Target, a phosphotyrosine protein phosphatase I domain-containing protein from Eubacteriales: MESILFVCTGNTCRSSMAEGIFRGELKKDKELAERFEVSSAGISAFDGEPASEYAVSALKDLYGLDISLHRARLLKKEHIDNASLILTMTRSHKQAICSLFPEARKKTFTLKEFAYEYGVSDRTAKSSFNPDISDPFGMPENIYKQCAREIKDAVVRTVEKLRNYGK
Starting design, an antibody Fv with its heavy and light variable domains: VH: EVQLQQSGPELVKPGASVKMSCKASGYGLTNPVIHWVKQKPGQGLEWIGYIRIFRQKAKYNEKFKGKATLTSDKSSSTAYMELSSLASEDSAVYYCARTLFFYILGYWGQGTLVTVSA VL: NIMMTQSPSSLAVSAGEKVTMSCKSSQSLLNEDLERNALAWYQQKPGQSPKLLIYWASLRASGVPDRFTGSGSGTDFTLTISSVQAEDLAVYYCHQWLKGRTFGGGTKLEIK

Folding the sequences together gives this model.
């Protein structure tokens, strides 16, 4: 069982949606669900906060996914150590994790870099490619839906990549 | 880059109240948490409390409950601190500061000087 | 309440000299969830607001020169400036945020 960890700032918007979407993909594929598990955390989270209302409604409306039971948690070293792969919403999150936990550098990527395989060896692709997923917090519901679609696309690509891993 | 712009200096009489502001700007601002810190002339720094601008929720150092009131306007990303029943010991520079990840105070405003004149 | 005690209260050195200043807390500052000490150092130059130098006891903030080094753990912490420069004239404060937030009384550095 390999653990996938999604990280954002507050763990009430982006990383909670990423976790919910990924868990939805695991429910569709029993083989994948036997190999992987998923969780999320925030690097400035307030423990116990629910997912934002618009994050909950966006996933329900777009994908029939229910994250209403999600509770935010502050990132701990234990979460880093237990993770096989750490996927951050932004480069700033990645930098913060890698600075505090240098041992995690080889398993920590932004979600979009990992999903689309950009920025690893191509400086031109990096300048035209934005590896960051913008924070929808405080924005209207349609911005949360746009964010959810962006995360969904990256998560589906990540799942395909992981499905083929080790085969 | 994040910037914190504080309101100008205040000269006030004992017993009065004063309200100062701290406007947070800079792209990448997500759910800002603004802390307030007091520094009396020639002295060290003392934490007052914080406000979560978009949640409009404040938390206080017990010492400052009843003295300081923290509010915010989320449309302008502005935090406010009101000091009531001013006395000479309230004469100080008041800083606002914004957290980095893991609640580290990384960005500081320029300070607001409050002088309580008998 | 975690009390923070800094020493010395002031010192004066010549440019190029090594400076060491101490910060002691009344309780351990170890954040067990992160396995890091919740201690920061701030520099406050005359007429300016505090500027973050060091966080988690030993990590330099962006743009802080290599001559600034934070060390220590638990209750005893040190800020070292390996070769003091004229622009380092400031008061240096330690700060904890493990439980509430408290600052040390400061160490004033003067350049002869």
């Amino acid at each position: 069982m390999e653990s996938i960890l999604f990280v954002c700032t507050g763990n009430t918007c982006r990383s909670s949606m990423a976790e919910g979407i990924f868990r939805g993909e695991l429910k569709k594929d029993k083989e994948l669900a036997e190999r992987f598990e998923v969780s999320s955390a925030g690097i400035s989270a307030f423990d116990g906060e629910p997912a934002s209302e618009y994050a909950v409604s966006a996933l329900k409306d777009l994908y029939g996914l229910d994250i209403s039971l999600h509770r935010a948690r502050l990132l701990k070293k234990e979460h880093i150590d237990n993770a096989s792969l750490i996927l951050t919403m932004t480069r700033s999150h990645k930098q913060a994790i890698c600075s505090l936990f240098p041992e995690a550098r080889k398993k920590t990527f932004t979600l979009k870099e990992f999903a689309y395989e950009y920025g690893v060896s191509d400086r031109t692709a990096k300048s035209s490619f934005n590896p960051d997923i913008s924070d929808p917090f405080g924005m209207p519901e349609n911005i949360y839906k746009q964010c959810a679609r962006e995360i969904k696309d990256a998560v589906v690509r990540t799942v395909e990549k992981l499905r083929n891993y080790g085969k | 880059e994040v910037q914190l712009q504080q309101s100008g200096p205040e000269l006030v009489k004992p017993g009065a109240s004063v309200k100062m502001s701290c406007k947070a700007s800079g792209y990448g601002l997500t759910n800002p948490v603004i802390h307030w810190v007091k520094q009396k002339p020639g002295q060290g720094l003392e934490w007052i409390g914080y406000i979560r601008i978009f949640r409009q929720k404040a938390k206080y150092n017990e010492k400052f409950k009843g003295k300081a009131t923290l509010t915010s306007d989320k449309s302008s990303s502005t935090a406010y601190m009101e000091l009531s029943s001013l006395a000479s010991e309230d004469s100080a520079v008041y800083y606002c500061a914004r957290t980095l990840f893991f609640y580290i105070l990384g960005y500081w405003g320029q300070g607001t000087l409050v002088t309580v004149s008998a | 309440n975690i009390m923070m005690t800094q020493s010395p209260s002031s010192l004066a050195v010549s440019a190029g000299e090594k400076v060491t200043m101490s910060c002691k807390s009344s309780q351990s500052l170890l954040n067990e969830d992160l396995e890091r000490n919740a201690l920061a150092w701030y520099q406050q130059k005359p007429g300016q607001s505090p500027k973050l130098l060091i966080y988690w006891a030993s990590l330099r903030a962006s743009g802080v020169p290599d001559r600034f080094t934070g060390s220590g753990s638990g209750t005893d912490f040190t800020l070292t400036i390996s070769s003091v420069q004229a622009e380092d004239l400031a008061v240096y404060y330690c700060h904890q945020w493990l439980k509430g937030r408290t600052f040390g009384g400061g160490t004033k550095l003067e350049i002869k």
Nothing here was tested at the bench; the structures and every effect on binding are a model's predictions.

H:F54T is predicted to weaken binding relative to the reference, which at this point was the starting design. (H: and L: mark the antibody's heavy and light chains, numbered sequentially; residues without a prefix are the target's.) H:F54 sits in CDR-H2, where it packed against F137 and G138. T54 kept only the F137 contact. Threonine is smaller and has no aromatic ring, so it probably covered less of this greasy patch. The reference was unchanged.

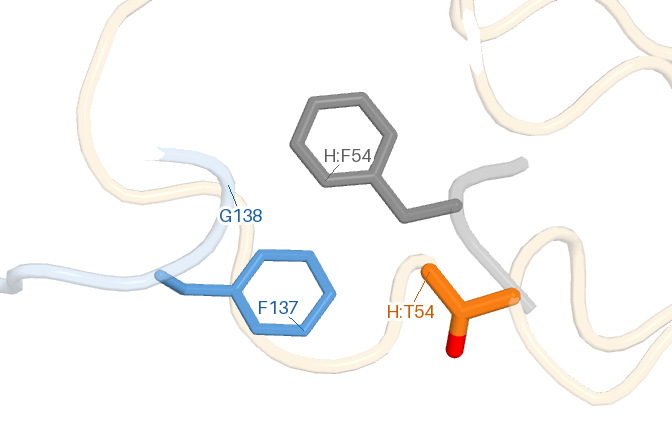
Close-up of H:F54T with the target's F137 and G138; the old side chain is gray, the new one orange and the target's residues blue. Throughout, dashed lines are the polar contacts of just the one model drawn; the text goes by what most predictions agree on, which may be fewer bonds.

From what the model says, H:Y103V likely diminishes binding, and by a large margin. In CDR-H3, H:Y103 packed on S44, F46 and L74, while its side chain hydrogen-bonded to the backbone of A45. The model could not place V103 with any confidence. Valine has no hydroxyl and a much smaller surface, so it could replace neither the hydrogen bond nor the broad packing, which may explain the loss. The starting design remained the reference.

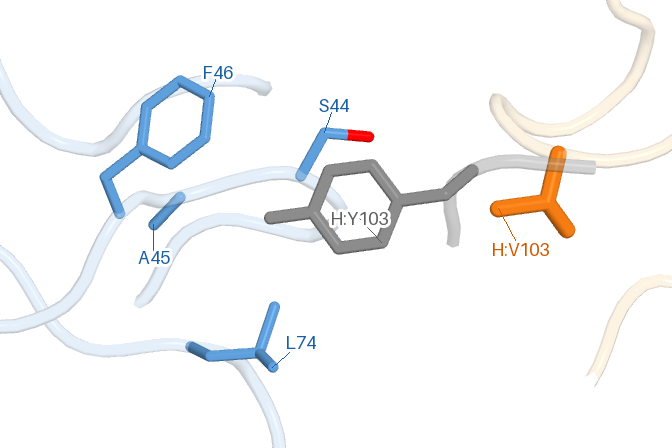
Close-up of H:Y103V with the target's S44, A45, F46 and L74.

If H:R52F is made, the binder is expected to bind the target far worse. H:R52, in CDR-H2, did two jobs in the reference: it packed on F46 and formed a salt bridge with E49. Phenylalanine might seem a fair partner for F46, but it has no charge to offer E49, and its position was not confidently modelled. The lost charge pairing is a likely part of the cause. This mutation was not carried forward.

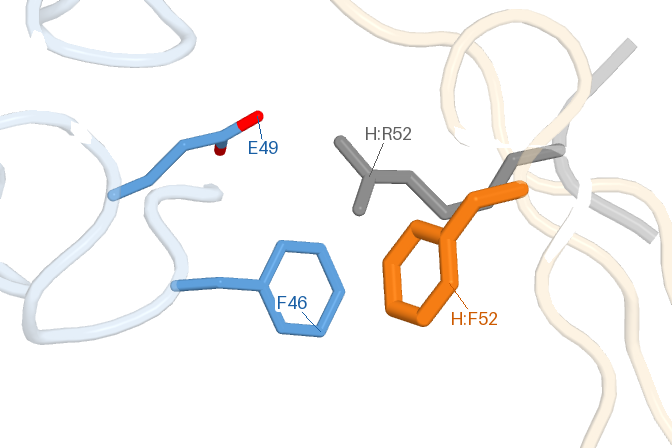
Close-up of H:R52F with the target's F46 and E49.

Annotation for H:F54Y: predicted affinity-neutral. This variant returned to the CDR-H2 position already tried as threonine. Y54 packed on F137 but no longer on G138, the same contacts that T54 had kept. Tyrosine, however, retains an aromatic ring, which may be why it was tolerated here and threonine was not. The G138 contact alone does not seem decisive. The reference stayed as it was.

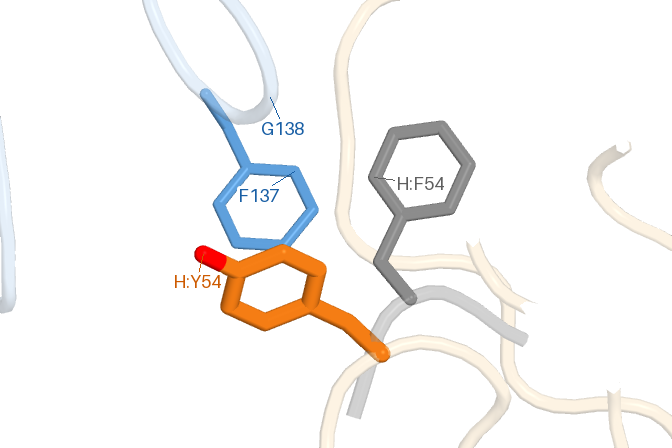
Close-up of H:F54Y with the target's F137 and G138.

The outcome of L:R36K is a predicted gain in binding to the target. L:R36 lies in CDR-L1, where its side chain hydrogen-bonded to the backbone of L100 and packed on L100. K36 preserved both interactions and added packing on F101. Lysine keeps the positive charge and a long, flexible chain, so the swap cost little, and the extra contact with F101 may account for the improvement. This variant became the new reference, and K36 was present in everything that followed.

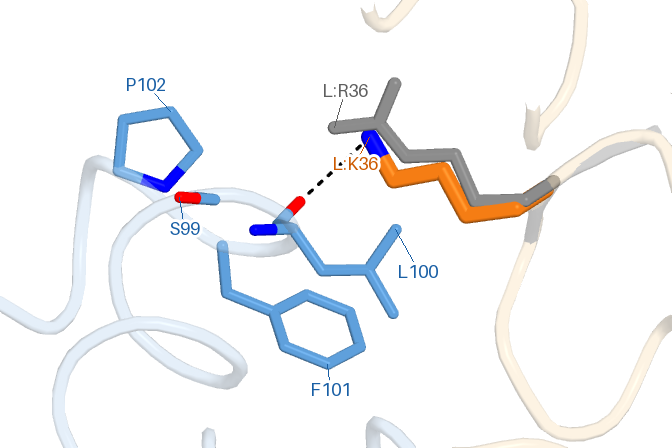
Close-up of L:R36K with the target's S99, L100, F101 and P102.

With H:R52P and H:F101V both in place, predicted binding falls sharply. P52 only grazed F46 and had no salt bridge with E49. In CDR-H3, F101 had packed on T9, I43, S92, H93 and A96; V101 kept just I43 and A96. H:Y103 also lost its contact with F46. Proline cannot supply arginine's charge, a plausible contributor, but the two mutations were made together and their shares cannot be separated. The L:R36K variant remained the reference.

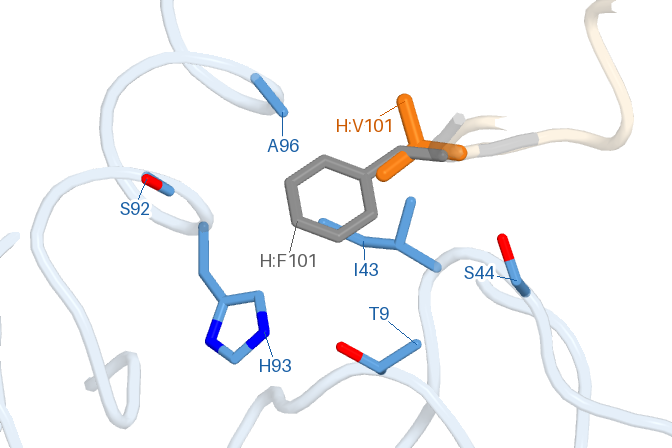
Close-up of H:F101V, one of the paired mutations, with the target's T9, I43, S44, S92, H93 and A96.

H:N31T is predicted to have no effect on binding. H:N31, in CDR-H1, packed on F137 in the reference. T31 gave up that contact and came only lightly against T9. Both side chains are small, polar and uncharged, so the exchange was chemically mild, and the asparagine's contact with F137 was probably not worth much. The mutation was not adopted on its own.

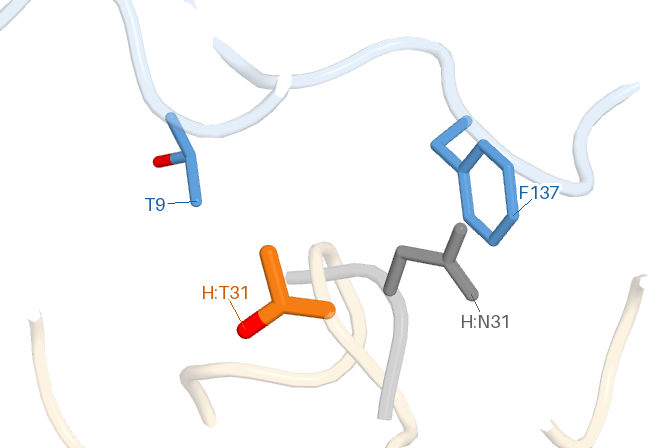
Close-up of H:N31T with the target's T9 and F137.

From what the model says, H:N31T combined with H:F101A likely enhances binding. T31 again made only slight contact, now with T9 and G10. A101 kept the packing on I43 but lost T9, S92, H93 and A96. Nearby, H:F102 gained packing on L74, while H:Y103 lost F46. Since N31T alone had been predicted neutral against this same reference, the gain points to F101A, at least when T31 is present. The contacts do not clearly explain it: more were lost than gained. Both mutations were carried forward in the new reference.

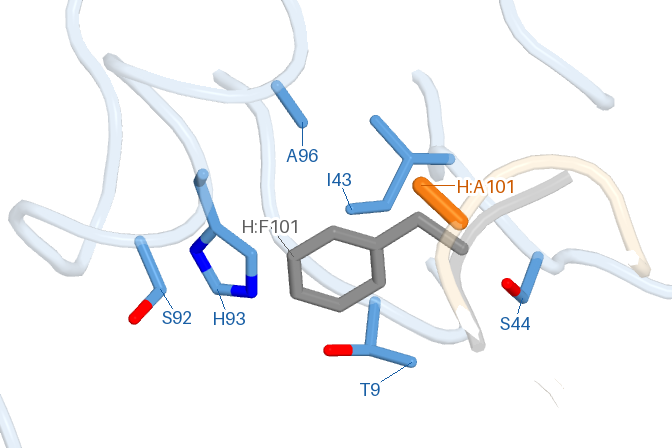
Close-up of H:F101A, one of the paired mutations, with the target's T9, I43, S44, S92, H93 and A96.

If H:L29P and L:L59I are made together, the binder is expected to bind the target about equally well. H:L29, in CDR-H1, had only brushed T9; P29 brushed D135 instead. L:L59, in CDR-L2, packed on L100, and so did I59. L:K36 lost its packing on F101, yet no clear penalty was predicted. Isoleucine and leucine are similar in size and greasiness, which fits the preserved L100 contact. The reference did not change.

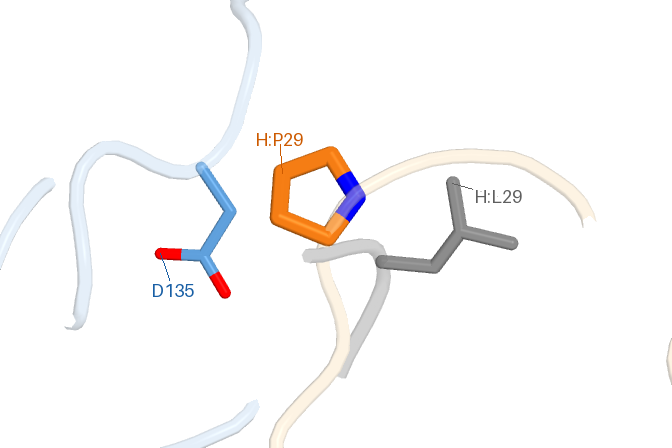
Close-up of H:L29P, one of the paired mutations, with the target's D135.

Annotation for H:A101H: predicted affinity-neutral. A101 had packed only on I43. The larger histidine kept that contact and recovered packing on A96, one of the residues the original phenylalanine had touched. At the same time, L:K36 lost its contact with F101. The small gain in one place and the small loss in another may have cancelled out, though the contacts cannot prove it. Alanine stayed at this position.

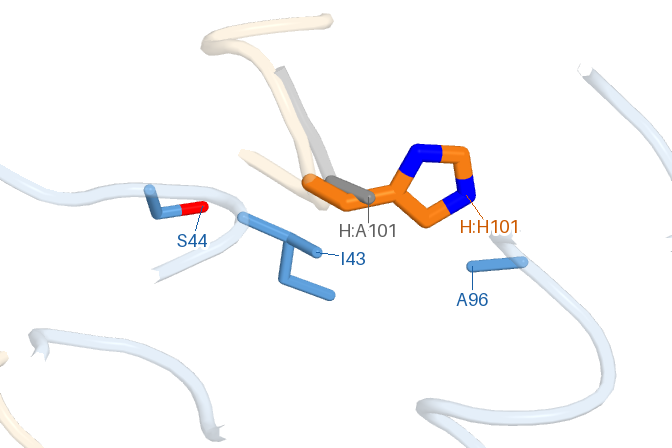
Close-up of H:A101H with the target's I43, S44 and A96.

The outcome of L:L59I, now made alone, is no real change in predicted binding to the target. Leucine and isoleucine both packed on L100 from CDR-L2. They are hydrophobic side chains of equal size that differ only in branching, so a neutral result is unsurprising. The reference kept L59.

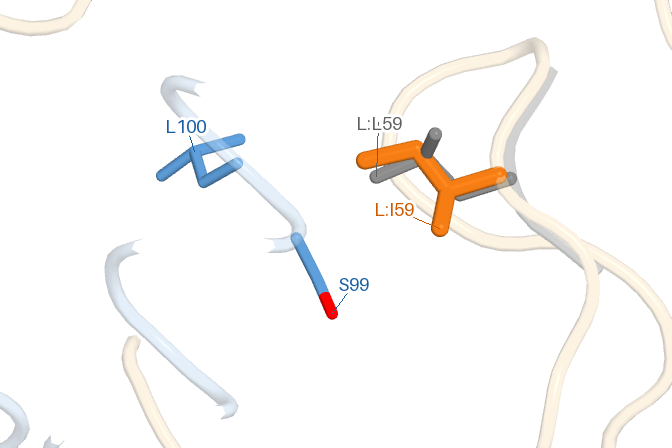
Close-up of L:L59I with the target's S99 and L100.

With H:L29P alone in place, predicted binding stays level. L29 had only a marginal contact with T9, and P29 had no steady contact with the target at all. L:L34, in CDR-L1, also lost its packing on F101. Because position 29 contributed so little to begin with, there was probably little to lose there. The reference again stood.

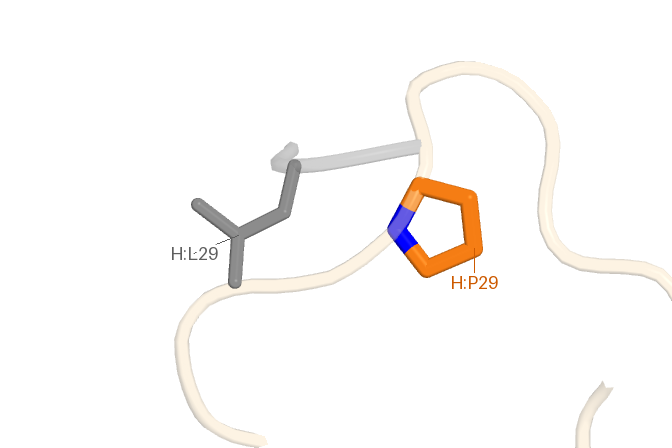
Close-up of H:L29P, with the old binder laid onto the new pose; no target residue lies close enough to be drawn.

H:T30E is predicted to have no effect on binding. T30, in CDR-H1, had touched T9 and D135 only lightly. E30 looked far busier: it hydrogen-bonded to T9 and H93 and packed on T9. In CDR-H3, the backbone of H:L100 also gained a hydrogen bond to S44. The contacts do not explain why these additions brought no predicted benefit. They are a reminder that a longer list of interactions need not mean tighter binding. T30 was retained.

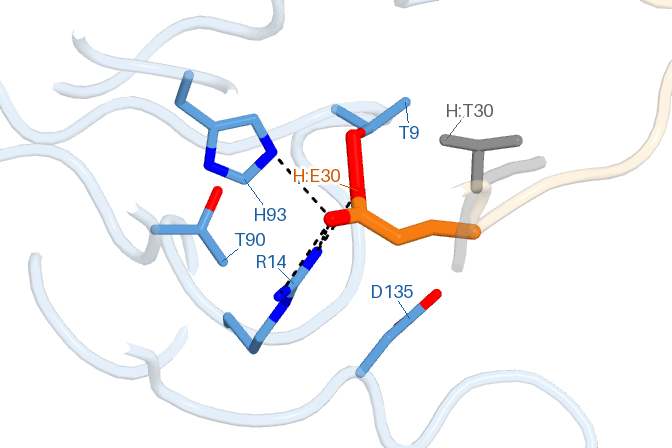
Close-up of H:T30E with the target's T9, R14, T90, H93 and D135.

From what the model says, H:R52Q together with L:L34G likely diminishes binding severely. R52 had packed on F46 and paired with E49; L34 had packed on K76 and F101. Neither replacement was confidently placed. Glutamine is polar but uncharged, so it cannot form a salt bridge with E49, and glycine has no side chain with which to pack. Either change could have done harm, and this variant does not show which mattered more. The reference was unchanged.

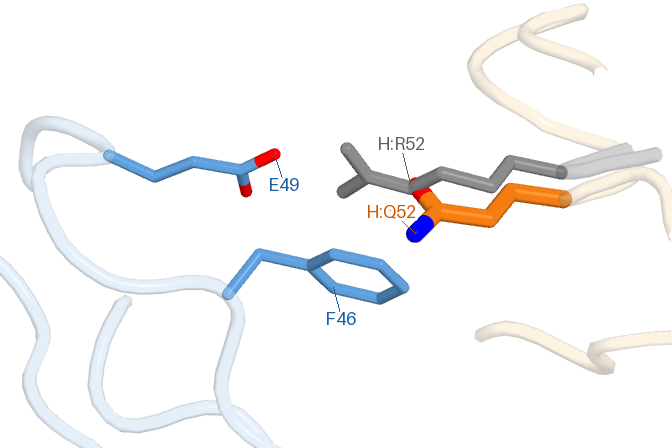
Close-up of H:R52Q, one of the paired mutations, laid onto the earlier design's pose, with the target's F46 and E49.

If L:L34F is made, the binder is expected to bind the target worse. L34 had packed on K76 and F101; F34 packed on L74 instead. The disturbance spread: H:F54 lost G138, H:F102 lost L74, and the side chain of L:K36 lost its hydrogen bond to the backbone of L100. Phenylalanine is bulkier than leucine, and it may simply have been too large for this spot. L34 was kept.

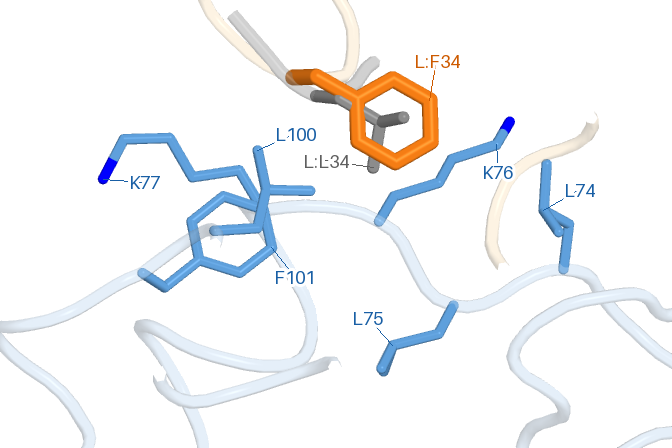
Close-up of L:L34F with the target's L74, L75, K76, K77, L100 and F101.

Annotation for H:R52F with H:Y103N: predicted affinity-reducing. F52 did pack on F46 this time, but the salt bridge with E49 was gone. Y103 had packed on S44 and L74 and hydrogen-bonded to the backbone of A45; N103 only skimmed S44. H:F54 also lost G138, and H:F102 lost L74. Missing charge at 52 and missing aromatic surface at 103 are both plausible causes, but the pair cannot divide the blame. The reference held.

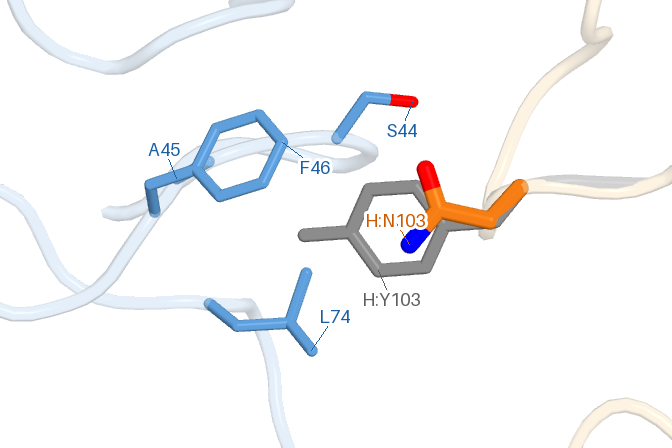
Close-up of H:Y103N, one of the paired mutations, with the target's S44, A45, F46 and L74.

The outcome of H:F102Q is a large predicted loss of binding to the target. In CDR-H3, F102 packed on I43, L74, L75 and L100, and its backbone exchanged a hydrogen bond with that of I43. Q102 could not be confidently placed. A polar glutamine is poorly suited to a largely hydrophobic pocket, which is the likeliest reason. F102 stayed.

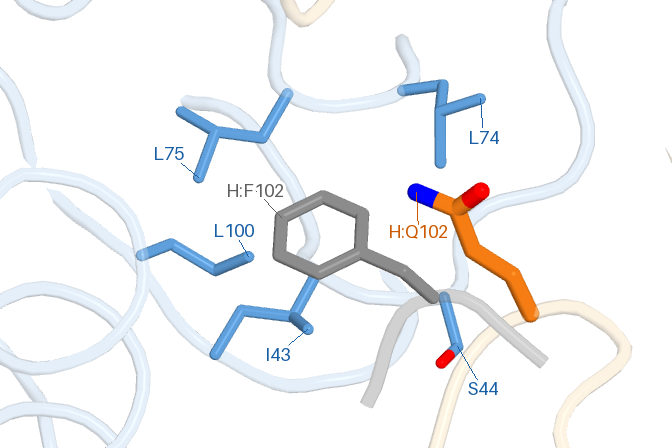
Close-up of H:F102Q with the target's I43, S44, L74, L75 and L100.

The best design overall was therefore the starting antibody with L:R36K, H:N31T and H:F101A, predicted to bind better than the start: VH: EVQLQQSGPELVKPGASVKMSCKASGYGLTTPVIHWVKQKPGQGLEWIGYIRIFRQKAKYNEKFKGKATLTSDKSSSTAYMELSSLASEDSAVYYCARTLAFYILGYWGQGTLVTVSA VL: NIMMTQSPSSLAVSAGEKVTMSCKSSQSLLNEDLEKNALAWYQQKPGQSPKLLIYWASLRASGVPDRFTGSGSGTDFTLTISSVQAEDLAVYYCHQWLKGRTFGGGTKLEIK

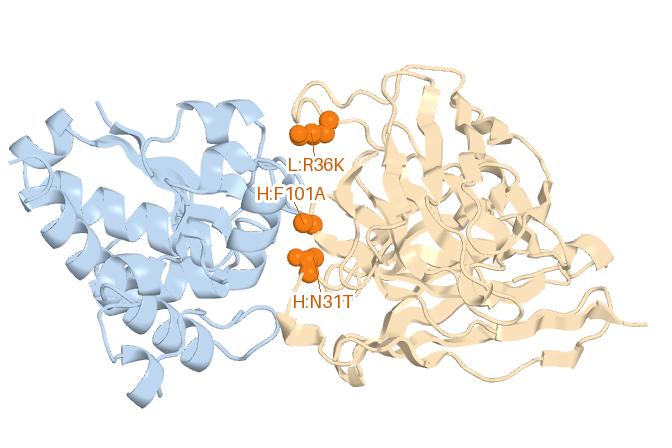
The whole final complex, with the target pale blue, the binder pale orange and the side chains that differ from the start shown as orange spheres.

For this target, the predictions favor protecting a few heavy-chain anchors. Position H:102 wants a large hydrophobic side chain among I43, L74, L75 and L100; polar glutamine was strongly disfavored. H:103 wants tyrosine, which combines packing with a hydrogen bond to the backbone of A45. Valine alone was predicted to be very costly, and asparagine appeared only in a losing pair.

H:52 wants arginine, to face E49 while lying against F46. Phenylalanine alone was strongly disfavored, and proline, glutamine and a second trial of phenylalanine all came in losing pairs. H:54 wants an aromatic ring near F137: tyrosine matched phenylalanine, while threonine fell short.

On the light chain, L:36 favors lysine over arginine, keeping the bond to the backbone of L100 and reaching F101. L:34 favors leucine; phenylalanine was predicted to be worse, and glycine was tried only in a losing pair.

H:101 does not need its original phenylalanine. Alanine was part of a predicted gain and histidine merely equalled it, so filling this space is no sure route to improvement. H:29, H:30, H:31 and L:59 tolerated the changes tried, so they offer freedom but have shown no gain of their own. The salt bridge from H:R55 to E49 and the contacts of L:D33 and L:E35 with K76 and K77 were never tested by mutation; their charges suit their partners, so keeping them is the cautious choice.

Above all, avoid removing the positive charge facing E49, putting polar groups into the hydrophobic pocket, or judging a mutation by its number of contacts alone.